# Minibinder variants against an SMI1/KNR4 family protein

The target is an SMI1/KNR4 family protein from Roseateles.

Target sequence: MLDLHQFIALFQGRPVPEDLIRLGGFQNVVKTQYTQSLWLTDHEKRGLEAGWSTDPAFLERLVAFGVANGSGSFYALWNPDDGSEPAEWPVVVFGDEGGEWVIARNLRELLQLSGLDVEPYVDHESAYFFIDEDEEDEDKYASDAIEDYREWLREVAQLDPLADPDPVVERARAQWQAQFDAWKAPYLEGR

Starting binder sequence: GRLQELKQQMREAKAPYREHMKAYLAENAVLSKDIEDHPENYSKAEQEAAYDALEAESLGEYKAKMAVPRVLIKQIVDVKKALQ

This is the structural model for those sequences.
Amino acid sequence: MLDLHQFIALFQGRPVPEDLIRLGGFQNVVKTQYTQSLWLTDHEKRGLEAGWSTDPAFLERLVAFGVANGSGSFYALWNPDDGSEPAEWPVVVFGDEGGEWVIARNLRELLQLSGLDVEPYVDHESAYFFIDEDEEDEDKYASDAIEDYREWLREVAQLDPLADPDPVVERARAQWQAQFDAWKAPYLEGR
Amino acid sequence: GRLQELKQQMREAKAPYREHMKAYLAENAVLSKDIEDHPENYSKAEQEAAYDALEAESLGEYKAKMAVPRVLIKQIVDVKKALQ
Repeated sequence: MLDLHQFIALFQGRPVPEDLIRLGGFQNVVKTQYTQSLWLTDHEKRGLEAGWSTDPAFLERLVAFGVANGSGSFYALWNPDDGSEPAEWPVVVFGDEGGEWVIARNLRELLQLSGLDVEPYVDHESAYFFIDEDEEDEDKYASDAIEDYREWLREVAQLDPLADPDPVVERARAQWQAQFDAWKAPYLEGR
Repeated sequence: GRLQELKQQMREAKAPYREHMKAYLAENAVLSKDIEDHPENYSKAEQEAAYDALEAESLGEYKAKMAVPRVLIKQIVDVKKALQ
């Protein structure tokens, strides 16, 4: 069960995206995997500190909010320091074995990507969603609550599912990756 | 072609991962049902510890079973780039 009070505290008094509060409620009701690409948690700051940096200036511009895949890669909202609120911040993914990639232009794009029910692959060269259109239904792994999640996405978040993740990820990287790389570099020297 | 061969290898390589995730989710569901049916047997801390133990048991198997898929996705990405 997600502790919504502690989850909200991750934002340190900044406005919490409404869709995250609503998703946290949904997660606590369904109580099972609803997508392979996202599980909300309040523990991932420890991953930032353990794997990347303990510098307060680094940590204050990131809100680590969820697990991205089964190996322990995780998402954070990255504050681009342009006056925008967390709902508008780009989503970055931190690879459990390294690699830091912009994967969505904002939370709502990540929510749409999550409707595909595939986890991201994250390494030192890229972050990527793989869709095999030719895979047979009986050979697919499907999250138990994926249809409930897709209904939540349409009815509560007012978002349409995606068919192709690649343009979404590519636009986000084109817009934000260079700025994110330039910002993070001083904190990651000597890694 | 090469891309279709890699996609077929990827589908095959994911089968052990798929089996593991089904088993993990089944164990998680059993724990969740037990907590729901017997809340008096679990403090909040005990619930958290039980879920943490399941996750810790699962992580090594997940990583082992995703090792080959991770290599294949890199190859697929490289082939897609070459076709552009």

All structures and binding effects here are computed, and none has been tested experimentally.

## Round 1: tyrosine in place of Ile73

The binder bearing tyrosine in place of Ile73 is predicted to fall far short of the starting design, which remains the incumbent. On binder helix 2, Ile73 nestles against the target's Tyr121, Tyr128 and Phe130. The mutant has no reliably modeled binding position, possibly because this aromatic patch leaves too little room for a large ring.

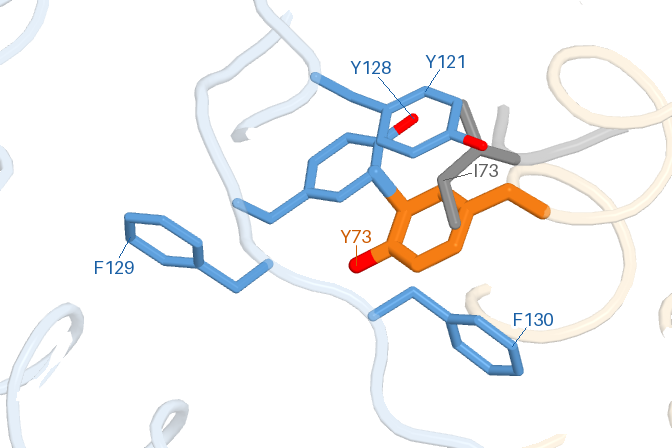
Tyrosine (orange) in place of Ile73 (gray), with the target's Tyr121, Tyr128, Phe129 and Phe130 in blue. Dashes in these pictures mark polar contacts in a single prediction; some don't hold up in repeat predictions, and the text doesn't count them.

## Round 2: tyrosine in place of Leu59

The model suggests that tyrosine in place of Leu59 lowers affinity, so leucine stays. Leu59, on helix 2, rests against Ser71 in a target loop. Tyrosine may be too bulky there, but the mutant's placement is too uncertain to tell.

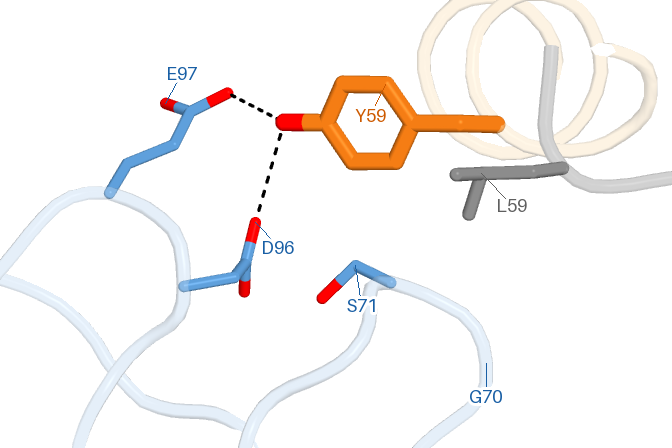
Tyrosine in place of Leu59, with the target's Gly70, Ser71, Asp96 and Glu97.

## Round 3: asparagine in place of Arg11

For asparagine in place of Arg11, the prediction is impaired binding, and the mutation is dropped. Arg11, on helix 1, forms a salt bridge with the target's Asp132 and lies against its Glu135. No dependable complex emerges with asparagine, which is neutral and probably too short to engage this acidic loop.

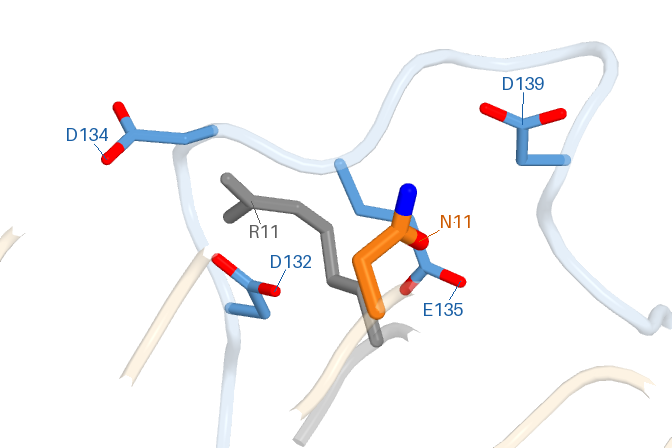
Asparagine in place of Arg11, with the target's Asp132, Asp134, Glu135 and Asp139.

## Round 4: histidine in place of Lys74

The binder bearing histidine in place of Lys74 far outperforms the incumbent in the predictions and replaces it. Lys74, on helix 2, makes a salt bridge with the target's Asp123. Histidine instead hydrogen-bonds to the target's Asp123 and Glu125 and sits against the latter, so a compact polar ring seems to suit this acidic spot better than a flexible charged chain. Elsewhere, binder Lys80 gains a salt bridge with target Asp166, while binder Gln4 loses its hydrogen bond to target Asp134.

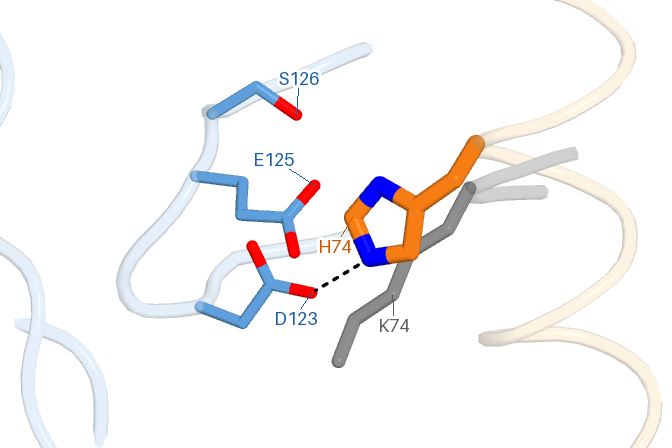
Histidine in place of Lys74, with the target's Asp123, Glu125 and Ser126.

## Round 5: leucine in place of Lys7

The model suggests that leucine in place of Lys7 leaves affinity lower than before, so the incumbent stands. From helix 1, Lys7 lies along the target's Phe130 and Asp132 and forms a salt bridge with its Glu133. Leucine keeps only the Phe130 contact, which suggests that the charge matters. Packing also changes farther away, where binder Met21 parts from target Tyr141 and binder Ile73 from target Tyr128.

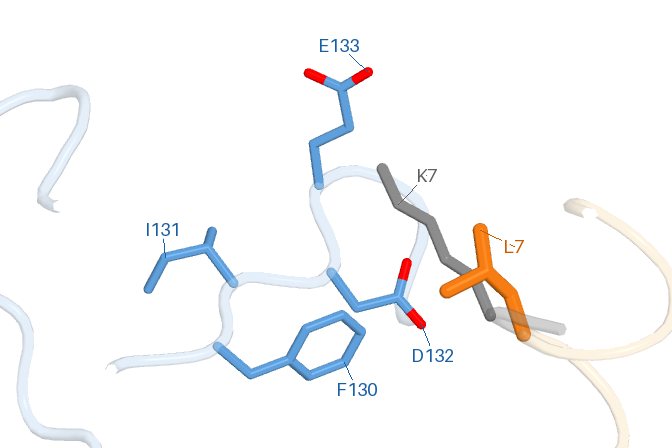
Leucine in place of Lys7, with the target's Phe130, Ile131, Asp132 and Glu133.

## Round 6: glutamate in place of Lys14, alanine in place of Arg70

For glutamate in place of Lys14 together with alanine in place of Arg70, the model gives severely impaired binding, and neither is kept. Lys14, on helix 1, only grazes the target's Tyr121, Phe130 and Glu135. Arg70, on helix 2, hydrogen-bonds to target Ser71 and forms a salt bridge with target Asp96. The mutant cannot be placed with confidence. Losing arginine's bonds or adding negative charge near an acidic loop could each be responsible.

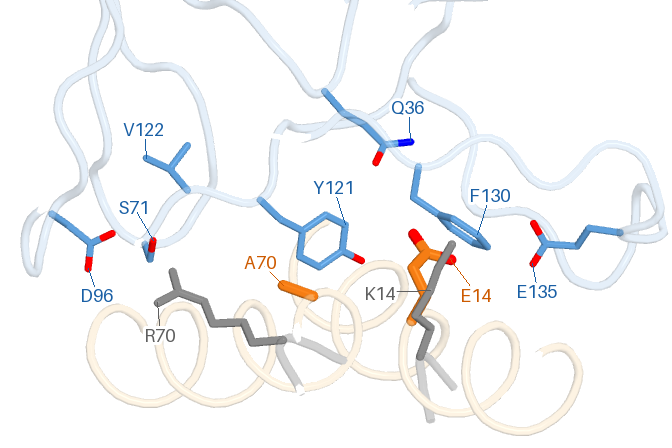
Alanine in place of Arg70 and glutamate in place of Lys14, laid onto the earlier design's pose, with target residues including Ser71, Asp96, Tyr121 and Glu135.

## Round 7: valine in place of Ile73, leucine in place of Lys80

The binder bearing valine in place of Ile73 and leucine in place of Lys80 is predicted to trail the incumbent by a wide margin, and both helix 2 mutations are dropped. The shorter valine still meets the target's Tyr121 and Tyr128 but misses Phe130. Lys80 has a hydrogen bond to target Tyr128 and a salt bridge with target Asp166, whereas leucine merely brushes Tyr128. Binder Lys7 also loses its bridge to target Glu133. The cost cannot be assigned to either mutation alone.

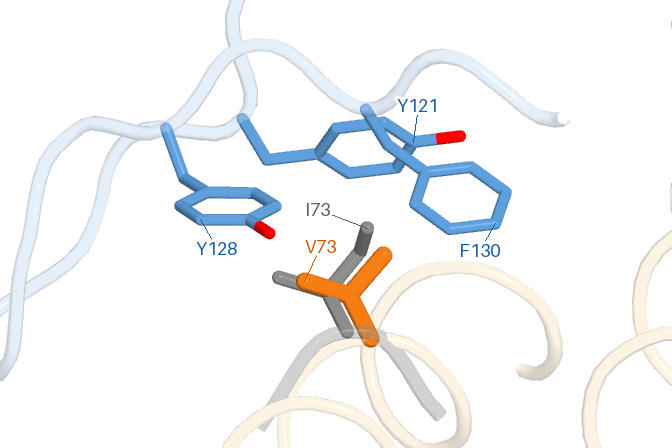
Valine in place of Ile73, with the target's Tyr121, Tyr128 and Phe130.

## Round 8: histidine in place of Arg18

The model suggests that histidine in place of Arg18 leaves affinity much higher than before, and this variant becomes the incumbent. Arg18, on helix 1, touches the target's Asp139 and Tyr141 and hydrogen-bonds to the Asp139 backbone. Histidine stays against Tyr141 and bonds to target Gln36 instead. A short polar ring may fit beside the tyrosine more neatly.

Binder Lys7 also gains a salt bridge with target Asp134, and binder Tyr17 gains a hydrogen bond to the target's Gly70 backbone and packing against its Glu119. Among the losses is the hydrogen bond from binder Tyr62 to target Glu119.

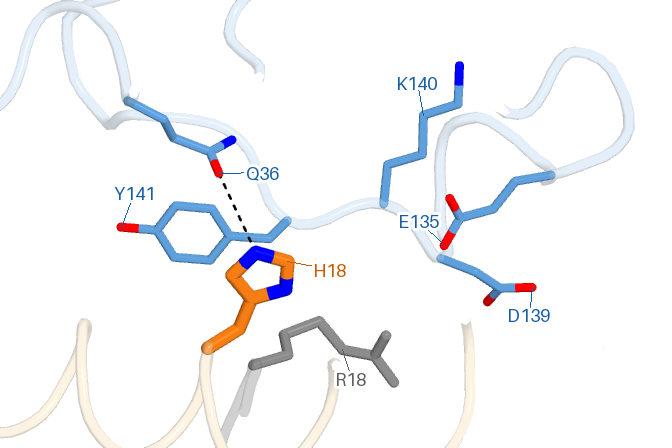
Histidine in place of Arg18, with target residues including Gln36, Asp139 and Tyr141.

## Round 9: leucine in place of Lys14, phenylalanine in place of Tyr62

For leucine in place of Lys14 with phenylalanine in place of Tyr62, the prediction is improved binding, and both are carried forward. Leucine, like lysine, only skims target Tyr121, and it gives up a faint contact with target Glu135. On helix 2, phenylalanine covers target Gly70 as tyrosine does. The tyrosine hydroxyl, no longer bonded to target Glu119, may be dispensable. Binder Lys44 regains a salt bridge with target Asp3, but the contacts offer no clear explanation, and neither mutation can take sole credit.

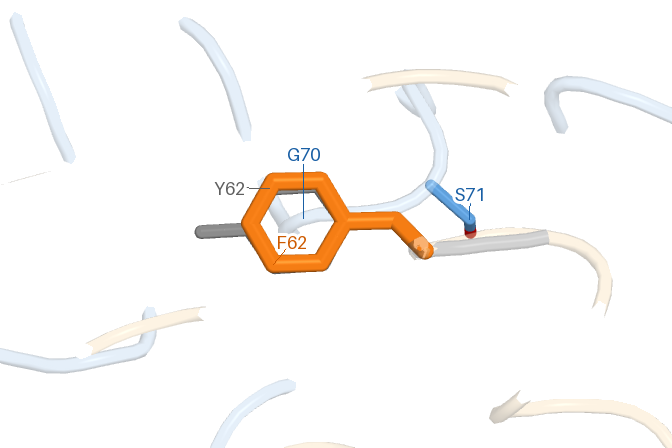
Phenylalanine in place of Tyr62, with the target's Gly70 and Ser71.

## Round 10: valine in place of His18

The binder bearing valine in place of His18 greatly underperforms the incumbent in the model and is set aside. In the incumbent, His18 leans on target Tyr141, though the hydrogen bond to target Gln36 no longer appears. The valine variant yields no trustworthy arrangement. A small branched side chain probably cannot stand in for the flat ring.

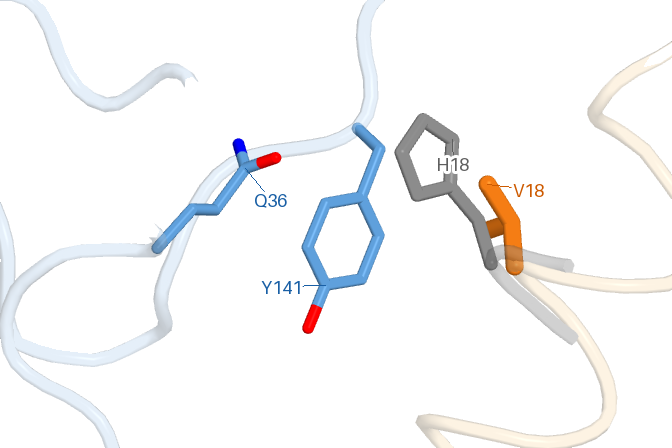
Valine in place of His18, laid onto the earlier design's pose, with the target's Gln36 and Tyr141.

## Round 11: leucine in place of His18

The model suggests that leucine in place of His18 lowers affinity sharply, so histidine stays. Leucine does reach target Tyr141, but the binder shifts. Its Lys7 loses the salt bridge with target Asp134, its Arg11 the contact with target Glu135, and its Lys80 the hydrogen bond to target Tyr128. With arginine, valine and leucine all behind histidine, ring shape and polarity appear to matter more than simply touching Tyr141.

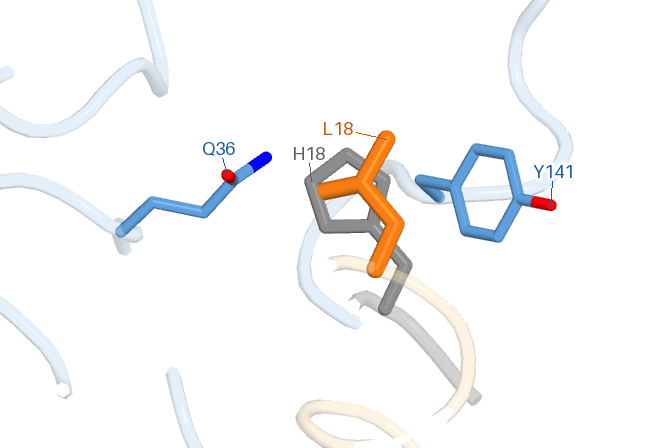
Leucine in place of His18, with the target's Gln36 and Tyr141.

## Round 12: aspartate in place of Lys7

For aspartate in place of Lys7, the computed result is greatly impaired binding, and lysine is retained. Lys7 now forms salt bridges with the target's Glu133 and Asp134 while lying against its Phe130 and Asp132. The mutant's binding position is unresolved, but this loop would likely repel aspartate. That fits the milder loss with neutral leucine in round 5.

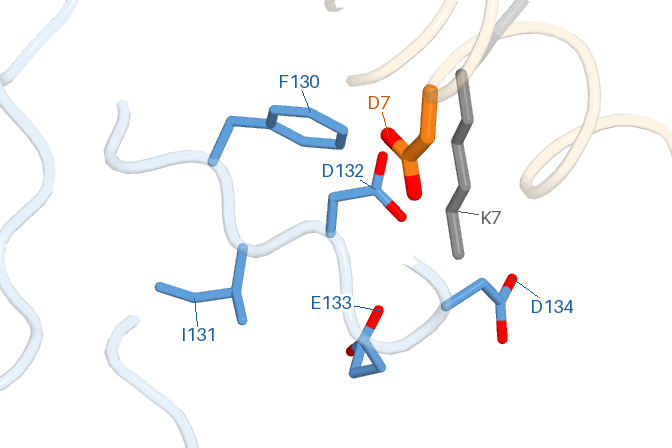
Aspartate in place of Lys7, laid onto the earlier design's pose, with the target's Phe130 through Asp134.

## Round 13: tyrosine in place of Leu14

The binder bearing tyrosine in place of Leu14 is predicted to underperform the incumbent and is not kept. Leucine lightly touches target Tyr121, and tyrosine just as lightly touches target Glu119, which explains little. Farther off, binder Glu36 loses a salt bridge with target Lys31 and binder Lys80 its hydrogen bond to target Tyr128, although binder His74 regains one to target Glu125.

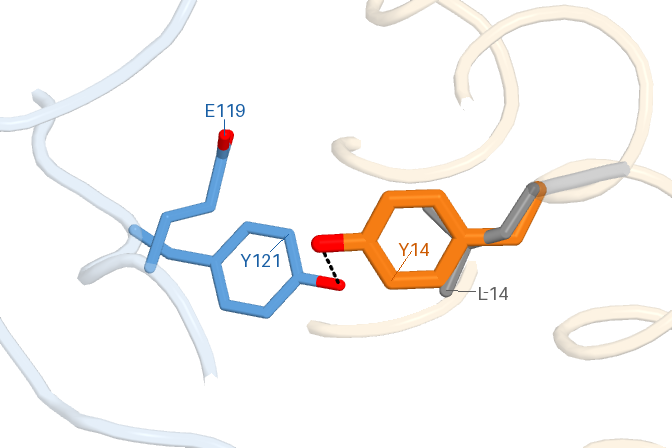
Tyrosine in place of Leu14, with the target's Glu119 and Tyr121.

## Round 14: alanine in place of Lys44

The model suggests that alanine in place of Lys44 leaves affinity about where it was, and the incumbent is unchanged. Lys44, on helix 2, forms a salt bridge with target Asp3, while alanine makes no lasting contact. This bridge comes and goes among the designs and seems to contribute little.

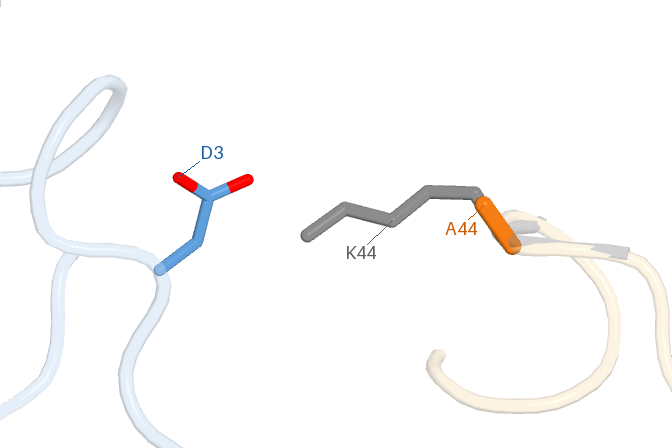
Alanine in place of Lys44, with the target's Asp3.

## Round 15: tyrosine in place of Phe62, alanine in place of Val77

For tyrosine in place of Phe62 with alanine in place of Val77, the model gives much weaker binding, and both are dropped. Tyrosine keeps the contact with target Gly70 and adds target Ser71. Farther along helix 2, alanine still meets target Tyr128, though with less nonpolar surface to offer than valine. Despite gains elsewhere, binder Lys63 loses its hold on target Ser71, and binder Lys80 its hydrogen bond to target Tyr128. Either mutation, or both, could account for the decline.

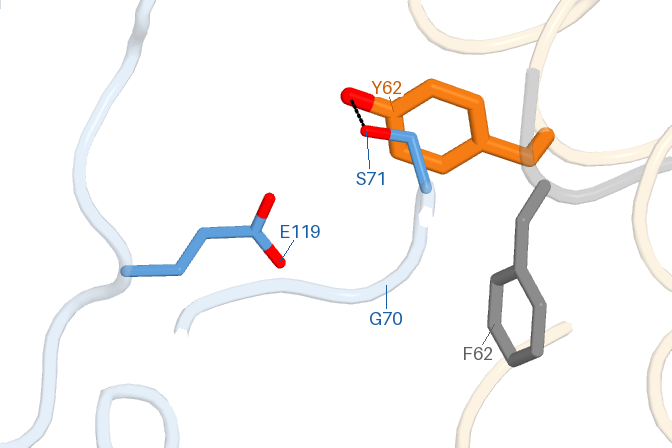
Tyrosine in place of Phe62, with the target's Gly70, Ser71 and Glu119.

## Round 16: leucine in place of Lys22

The binder bearing leucine in place of Lys22 falls far behind the incumbent in the predictions, so lysine stays. Lys22, on helix 1, lies against target Tyr141, and the mutant has no convincing modeled fit. Lysine's reach, or its charge near an aromatic ring, may be what leucine lacks.

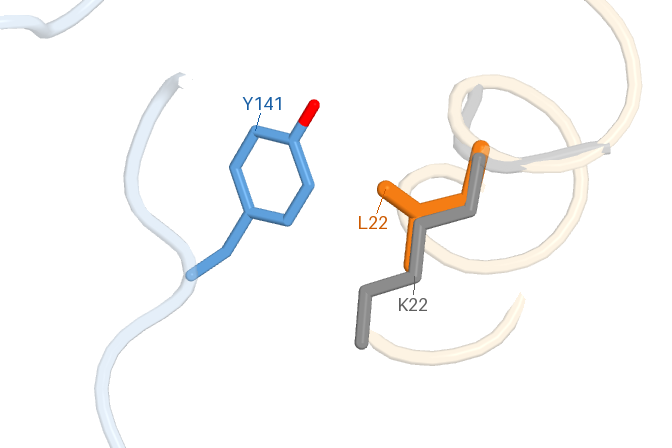
Leucine in place of Lys22, laid onto the earlier design's pose, with the target's Tyr141.

## The final design

The best design is the incumbent from round 9, predicted to bind far better than the start. It carries leucine in place of Lys14, histidine in place of Arg18, phenylalanine in place of Tyr62 and histidine in place of Lys74.

Final binder sequence: GRLQELKQQMREALAPYHEHMKAYLAENAVLSKDIEDHPENYSKAEQEAAYDALEAESLGEFKAKMAVPRVLIHQIVDVKKALQ

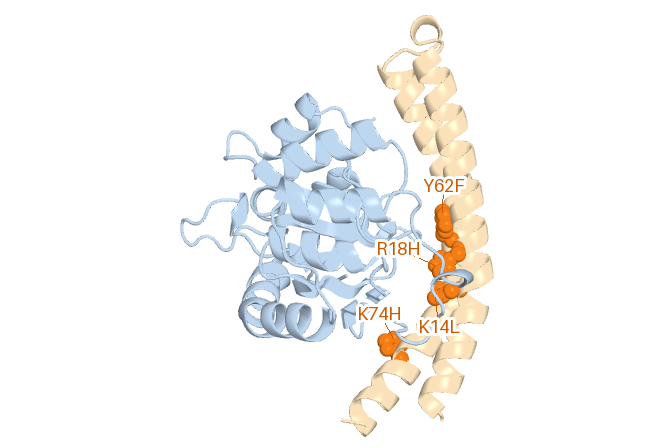
The whole final complex, with the target pale blue, the binder pale orange and the side chains that differ from the start as orange spheres.

## What the predictions favor

On binder helix 1, the predictions favor long, positive side chains, Lys7 and Arg11, facing the target's acidic loop from Asp132 to Glu135. Beside target Tyr141, they favor the binder's compact His18 ring and long Lys22.

On helix 2, they favor Ile73 against the target's Tyr121, Tyr128 and Phe130, a hydrogen-bonding His74 by target Asp123 and Glu125, and Leu59 against target Ser71. Support for binder Phe62, Arg70, Val77 and Lys80 comes only from paired mutations, while Lys44 appears dispensable.

The choices to avoid in the binder are neutral or acidic replacements facing the acidic loop, aliphatic side chains at 18 or 22, and tyrosine at 14, 59 or 73.